The target is a gas vesicle protein, or possibly one domain of it: MNKRIKPSTKESHMTDQEDNQPSLEDVKLAFDGQSLDWYLQKLVATVNTSNVQFGITLFVEGIIISGQLVSGKQYFEAFAQEFSAAYPGDAEEKEDIRRAFASHASIYDTEDDTQQSSRPPQFIHLIDSRCFSPGGQPLPSNRGVLWRGKVNAVSGFTLGSLSSD

The starting design is a 91-residue minibinder: MSEKDKELLKKIKEIIEKSEGKSAEEIAKEIMKLLEEFGVLEPLKKVAPVEEQILILLLIHKNHPGVISKEQAKEHVSKLVANMLERAKKQ

In silico complex, binder last:
């Protein structure tokens, strides 16, 4: 409450002394001004481990990119499916293509595992994403797309997607 | 997935269902205690920073319930643990 705390020297000493370890909230405050968004890396790592998804909006190079944050595995599986579906060929040829790309996707996931899962993720993956520029219509205007980018290129983020409906 | 694992995931969902009025930190600690009681905590720690990731999902729910609702938190946290259990069994 009091801005004028005689905080450091008085009877509140014991309370301050007993709680020497930083809380999660203290850690968040200490990292709020950092140029690297440590919290975004933690969000990406959590999604990569869990394969869950939720809406996110990123600020990248003066552009707003909004969509569903997903794991790298989910991204590459979706990539394989989209590419094979668009490939001109019969169902058997499309499945061969899908498997080939899915194989490459697992290589990317395996590299992350091989490099020890404790390393912070360097990439962030979205599905159903759209790009918003100042004064412009979102791109693409008709549907979201897959998007992959570097975590360190993100200048800011907020939770929740800007997708309409 | 074993019957014991299914019971664990069900209890995780119950903890989150009854979490009204509790902080994300309190809920995470309850879940961590449950993982320890089920004997899976140490294997899980070897595959991921389990407490931190559970806490992150719960913080999003508590601070942004429109992004992760309570029902989604139940599913997301249990899915996180289920995936970690699967990874730990491959080790």
């Amino acid at each position: 409450m009091n801005k004028r705390i005689k905080p450091s020297t008085k009877e509140s000493h014991m309370t301050d002394q007993e709680d020497n370890q930083p809380s999660l909230e203290d850690v968040k405050l200490a990292f709020d001004g950092q140029s690297l968004d440590w919290y975004l890396q933690k969000l990406v790592a959590t999604v990569n481990t869990s394969n869950v998804q939720f809406g996110i909006t990123l600020f990248v190079e003066g552009i707003i990119i909004s969509g569903q944050l997903v794991s790298g595995k989910q991204y590459f599986e979706a990539f394989a499916q989209e590419f094979s579906a668009a490939y001109p060929g019969d169902a058997e040829e499309k499945e061969d293509i899908r498997r080939a790309f899915a194989s490459h996707a697992s290589i990317y996931d395996t590299e992350d595992d091989t490099q020890q899962s404790s390393r912070p993720p360097q990439f962030i993956h979205l599905i159903d994403s759209r790009c918003f520029s100042p004064g412009g219509q979102p791109l693409p205007s008709n549907r979201g797309v897959l998007w992959r980018g570097k975590v360190n290129a993100v200048s800011g983020f907020t939770l929740g997607s800007l997708s309409s409906d | 997935m074993s019957e014991k694992d299914k019971e664990l995931l069900k209890k995780i969902k119950e903890i989150i269902e009854k979490s009204e009025g509790k902080s994300a930190e309190e809920i995470a600690k309850e879940i961590m205690k449950l993982l320890e009681e089920f004997g899976v905590l140490e294997p899980l720690k070897k595959v991921a920073p389990v407490e931190e990731q559970i806490l992150i999902l719960l913080l999003i729910h508590k601070n942004h319930p429109g992004v992760i609702s309570k029902e989604q938190a139940k599913e997301h946290v249990s899915k996180l643990v289920a995936n970690m259990l699967e990874r730990a069994k491959k080790q």

The site on the target has a helical part, including Y39, K42, L43, T46, T49 and S50, followed by a loop from N51 to Q53. Beside these lie the strand residues F54 and L159. The binder's fourth helix lies along the helical part, its next loop covers F54 and L159, and its fifth helix meets the stretch from T49 to V52.

The effects on binding described here are predicted from computed structures, and nothing has been measured. Each variant carries one mutation in the binder and is compared with the parent, the best design up to that point.

The first mutation is E52D, in the fourth helix, where the glutamate rests against the target's K42 and forms a salt bridge with it. The change is predicted to be damaging, and the variant cannot be placed reliably on the target. Aspartate keeps the negative charge but is one methylene shorter, which suggests that the charge must also reach far enough to meet the lysine.

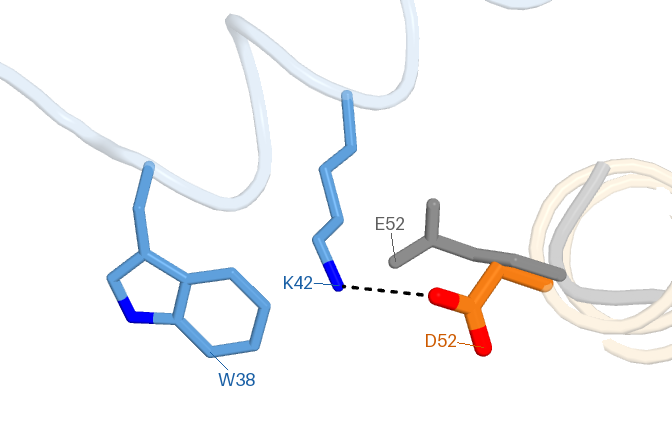
E52D near the target's W38 and K42, with the old side chain in gray, the new one in orange and target residues in blue. Here and below, any dashes link polar atoms that lie close in one sampled model; the description keeps to bonds found in a majority of the models.

H76F alters the fifth helix, at a histidine that leans on V52 in the target's loop. This mutation is predicted to be strongly advantageous, and the variant becomes the parent. The phenylalanine keeps the V52 contact and extends to the target's Q53. A slightly larger, nonpolar ring probably covers the valine better, and it has no polar nitrogens that must give up water on burial.

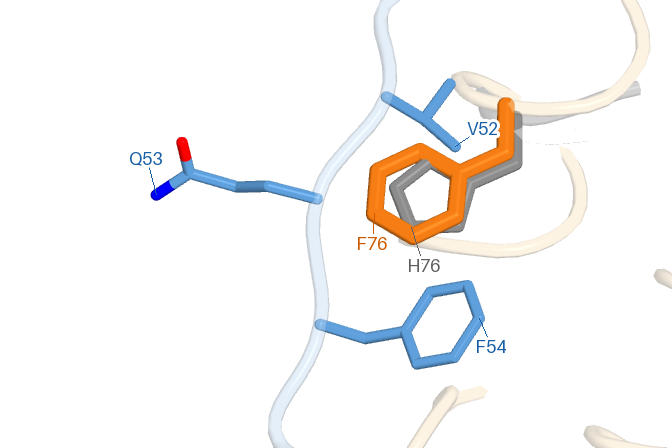
H76F with the target's V52, Q53 and F54.

The binder's own Q53, in the fourth helix, touches the target's T46 and T49 and hydrogen-bonds to T49. Q53H is predicted to be tolerated, with no clear gain, so the parent stays. Histidine preserves those interactions, adds a hydrogen bond to T46 and reaches A45. It seems able to fill glutamine's role as a polar partner for threonine, although the extra contacts bring no predicted benefit.

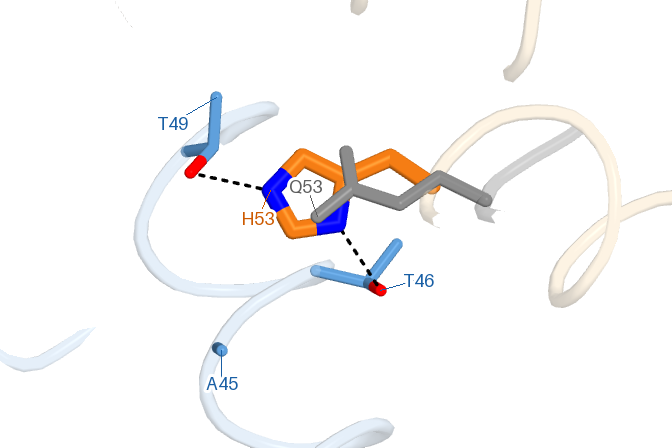
Q53H with the target's A45, T46 and T49.

K79T replaces a fifth-helix lysine that lies along the target's N51 and V52 and hydrogen-bonds to the N51 backbone. The predicted damage is large. Threonine touches only V52, and the binder shifts on the target. The short side chain probably cannot span the gap to the loop's backbone, and its branching close to the main chain is also less favorable in a helix.

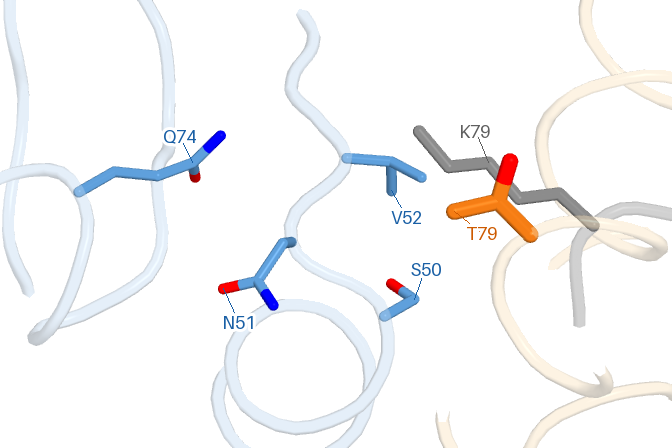
K79T with the target's S50, N51, V52 and Q74.

In E52S, serine takes the place of the glutamate that pairs with the target's K42. This is predicted to be severely damaging, and no dependable binding arrangement emerges. Serine has neither the charge nor the length of glutamate, which may explain why it fares worse than aspartate.

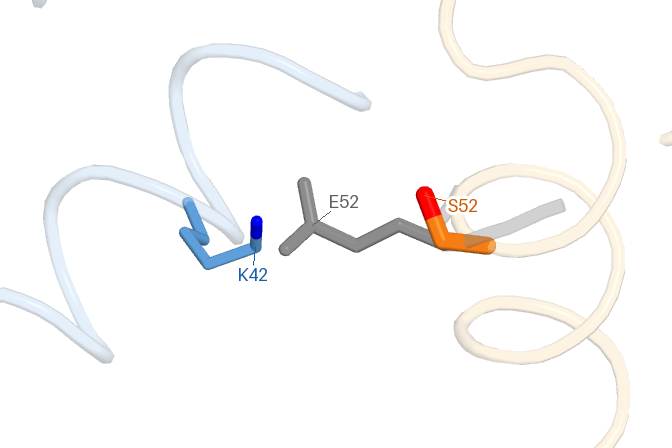
E52S with the target's K42.

I56, in the fourth helix, sits against the target's K42 and T46 in the current parent. The I56M variant is predicted to be damaging. Methionine keeps K42 and reaches Y39 and L43, but leaves T46. Isoleucine's compact, branched shape may fit this spot more snugly than a flexible chain does, so touching more residues need not mean better packing.

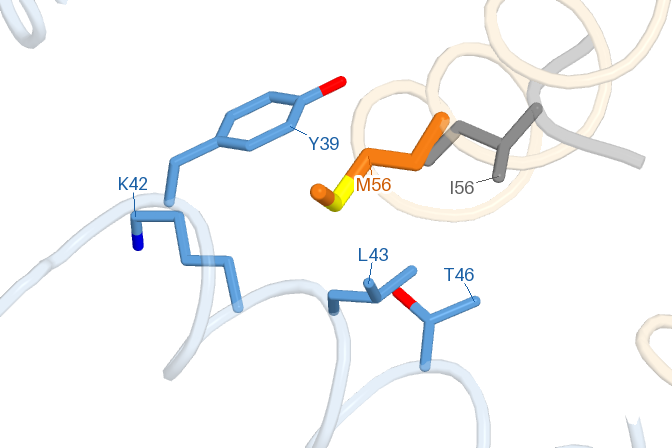
I56M with the target's Y39, K42, L43 and T46.

V67A trims a valine in the binder's loop that contacts both F54 and L159 of the target. Binding is predicted to suffer heavily, and the modelled position of the binder becomes uncertain. Removing two methyl groups probably leaves a gap over this hydrophobic patch. Even a small loop residue can evidently matter a great deal in the model.

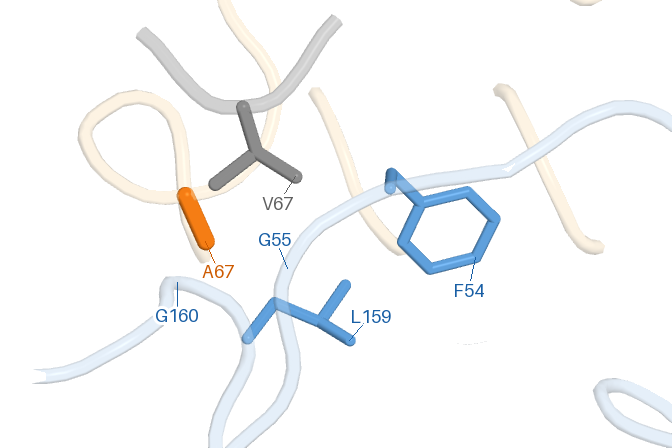
V67A with the target's F54, G55, L159 and G160.

F76W enlarges the ring that now lies against the target's V52 and Q53. The mutation is predicted to be very damaging, leaving no trustworthy model of the complex. The space that accepts phenylalanine may be too small, or the wrong shape, for tryptophan's fused rings.

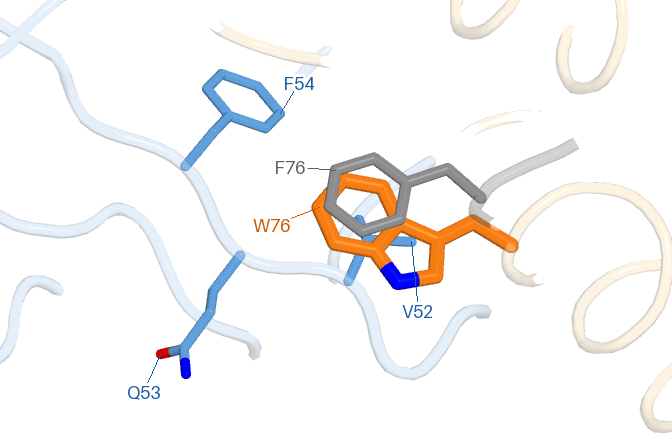
F76W with the target's V52, Q53 and F54.

L59D puts a negative charge on the fourth helix, in place of a leucine with no consistent target contact. It is predicted to be advantageous, and this variant, which also carries H76F, becomes the parent. The aspartate only grazes the target's Y39, so the contacts do not explain the gain. A polar residue may simply suit the rim of the interface better than a leucine with no partner on the target.

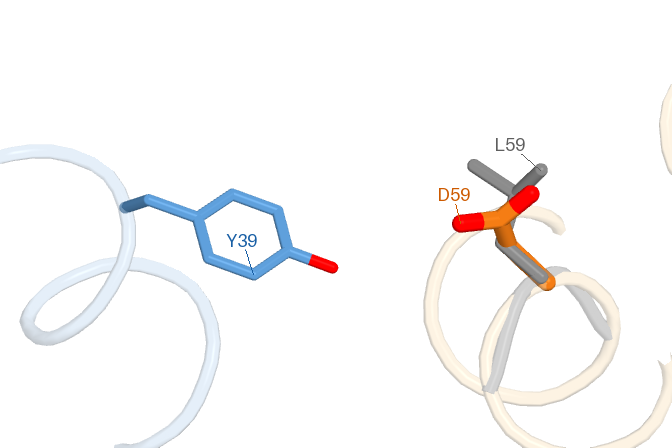
L59D with the target's Y39.

K79Q exchanges the lysine that touches the target's N51 and V52, and bonds to the N51 backbone, for a neutral amide. The prediction is that this is tolerated, and the parent is retained. Glutamine keeps the V52 contact and hydrogen-bonds to the backbone of both S50 and N51. Taken with the threonine variant, this suggests that the position needs a long hydrogen-bond donor and can do without a positive charge.

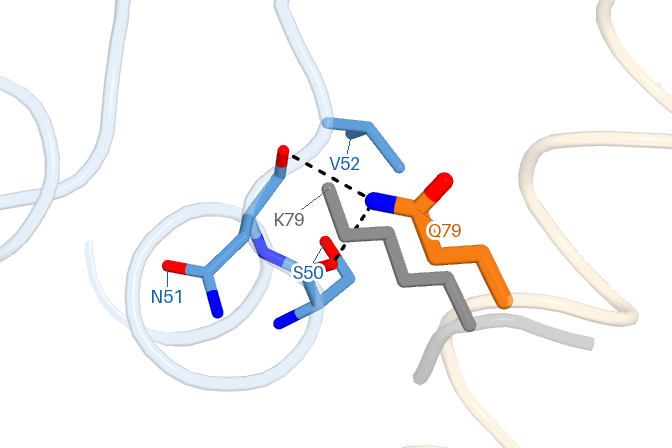
K79Q with the target's S50, N51 and V52.

With F76L, the aromatic ring against the target's V52 and Q53 gives way to an aliphatic side chain. A large loss of binding is predicted, and the variant finds no well-defined place on the target. Hydrophobicity alone therefore seems insufficient. Histidine, tryptophan and leucine all fall well short of phenylalanine, pointing to a preference for a flat, nonpolar ring of just that size.

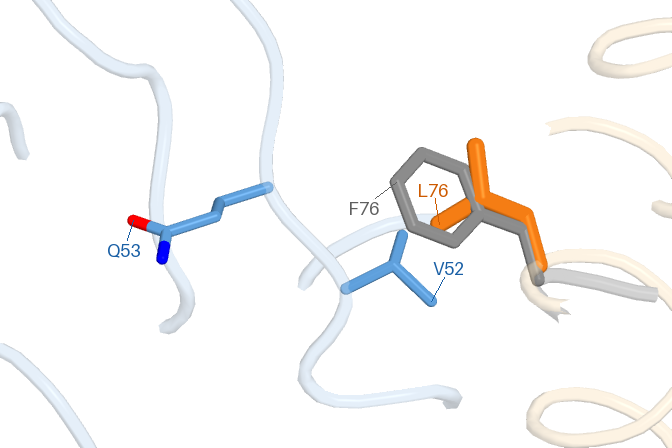
F76L with the target's V52 and Q53.

E52L offers the target's K42 a hydrophobic neighbor in place of its salt-bridge partner. This mutation is predicted to be highly damaging, and the way the variant docks is left in doubt. Leucine could in principle lie against the lysine's carbon chain, but it cannot pair with the charged tip. Both neutral replacements do worse than aspartate, consistent with a need for negative charge that is best delivered at glutamate's length.

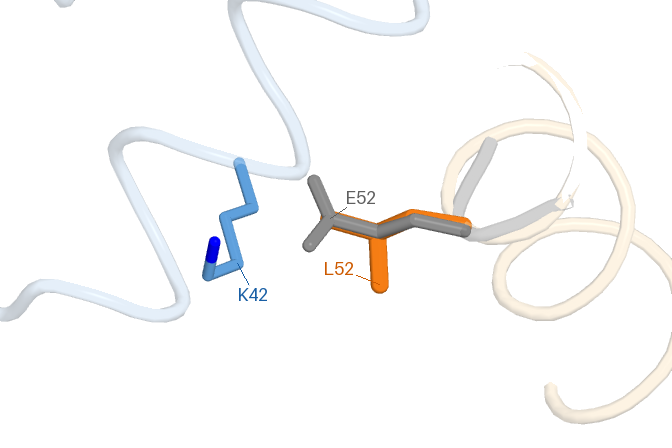
E52L, with the variant laid onto the parent's pose, near the target's K42.

N83, in the fifth helix, hydrogen-bonds to the backbone of the target's T49 and S50 in this parent. N83D barely alters its shape, yet is predicted to be strongly damaging. Aspartate makes a hydrogen bond to S50, but the backbone bonds are gone. The binder's K79 also loses its bond to the N51 backbone and its contact with V52. The likely cause is that asparagine can donate hydrogen bonds to carbonyl oxygens at the end of the target's helix, whereas a carboxylate cannot and is repelled by them.

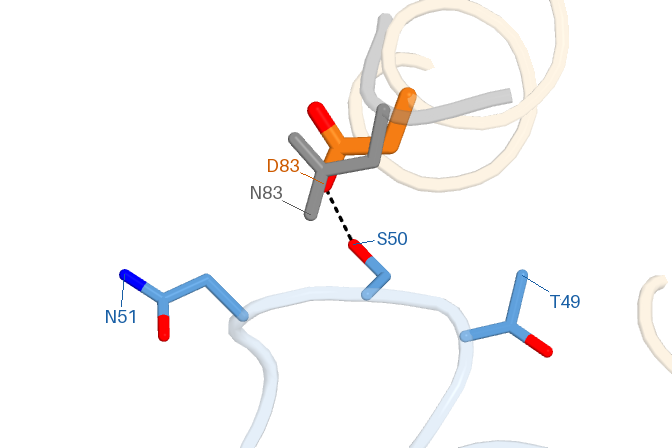
N83D with the target's T49, S50 and N51.

R87A removes most of an arginine that touches the target's T49 from farther along the fifth helix. Little change is predicted: the mutation is tolerated, though not carried forward. Alanine has no lasting contact with the target, which implies that the arginine's contact is peripheral and contributes little.

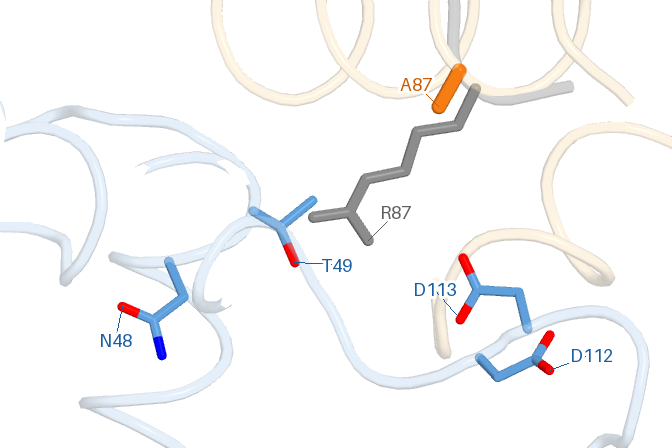
R87A with the target's N48, T49, D112 and D113.

L80W introduces a bulky ring where a fifth-helix leucine nestles against the target's T49 and S50. The outcome is predicted to be very damaging, with no convincing placement of the binder. The leucine sits between positions 76 and 83, close to the end of the target's helix. Tryptophan probably crowds this space and holds the neighboring side chains away from their partners.

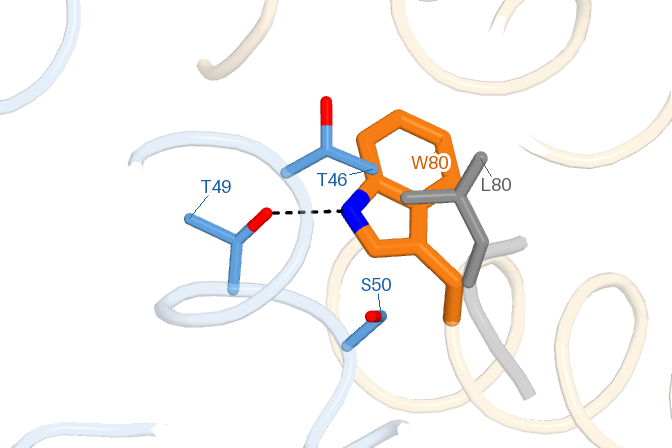
L80W with the target's T46, T49 and S50.

I68L swaps a loop isoleucine, in contact with the target's F54, for its isomer. This is predicted to be damaging. Leucine no longer holds steady contact with the target, and the binder's K79 loses both its packing and its backbone hydrogen bond at N51. Moving the branch point apparently spoils the fit against F54, and may change how the following helix is seated.

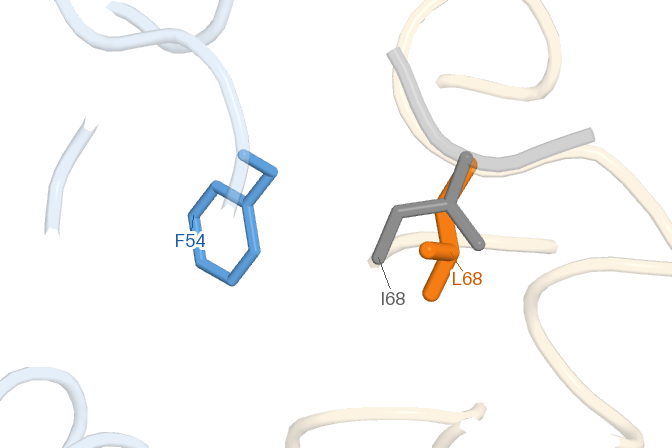
I68L with the target's F54.

Q53A cuts back the binder's glutamine that lies against the target's T46 and T49 and hydrogen-bonds to T49. The mutation is predicted to do severe damage, and the bound arrangement can no longer be assigned with confidence. Alanine offers neither the bulk nor the polar group. Since histidine supplies both and is tolerated in the model, the position seems to need a side chain that can reach the threonines and bond there, although these variants do not separate the two roles.

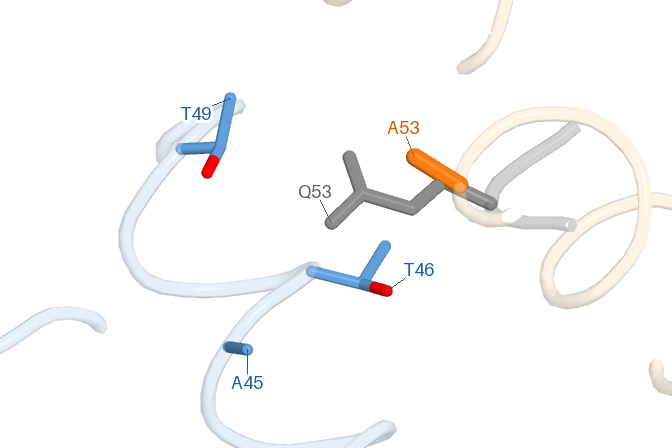
Q53A with the target's A45, T46 and T49.

L80M replaces the leucine against the target's T49 and S50 with an unbranched side chain of similar size. Its predicted effect is strongly damaging. Methionine keeps only S50, while the binder's F76 loses the target's Q53 and its K79 loses V52. Together with the tryptophan variant, this suggests that leucine's particular shape helps seat the fifth helix against the target's loop.

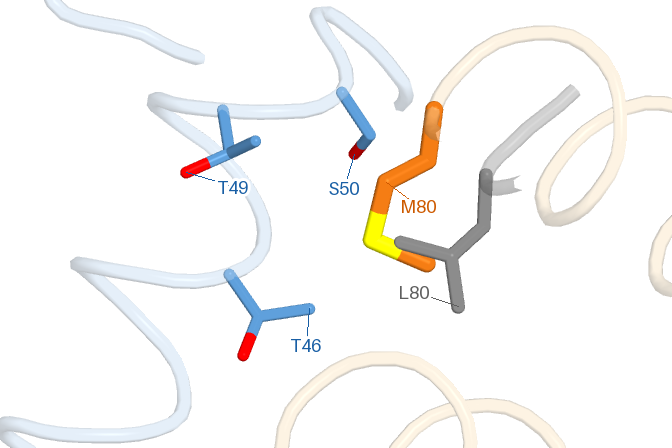
L80M with the target's T46, T49 and S50.

The best design overall carries H76F and L59D. It is predicted to bind much better than the starting design, and its interface is modelled with confidence. Its sequence is: MSEKDKELLKKIKEIIEKSEGKSAEEIAKEIMKLLEEFGVLEPLKKVAPVEEQILILLDIHKNHPGVISKEQAKEFVSKLVANMLERAKKQ

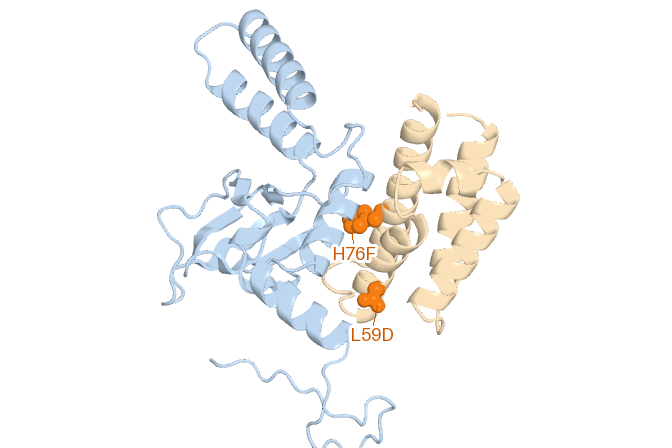
The whole final complex, with the target in pale blue, the binder in pale orange and the side chains that differ from the start as orange spheres.

Along the target's helix, the predictions favor glutamate at binder position 52 to reach K42, isoleucine at 56, and glutamine or histidine at 53 to bond with T49. Over the target's F54 and L159 they favor closely fitting, branched hydrophobic residues, valine at 67 and isoleucine at 68. The binder's L57, I60, H64 and M84 also line the interface, but are untested.

Against the target's T49 to Q53, the predictions favor phenylalanine at binder position 76 and leucine at 80. They also favor donors for the target's backbone: lysine or glutamine at 79, and asparagine at 83. At the edges, aspartate is preferred to leucine at 59, for uncertain reasons, and the arginine at 87 appears dispensable.

The changes to avoid, according to these models, are shortening or neutralizing the partner of K42, cutting back binder positions 53, 67 or 79, crowding 76 or 80 with tryptophan, and facing the target's backbone carbonyls with a carboxylate. Even swaps between similar hydrophobic residues are predicted to be costly, so this site appears to select for shape as much as for chemical class.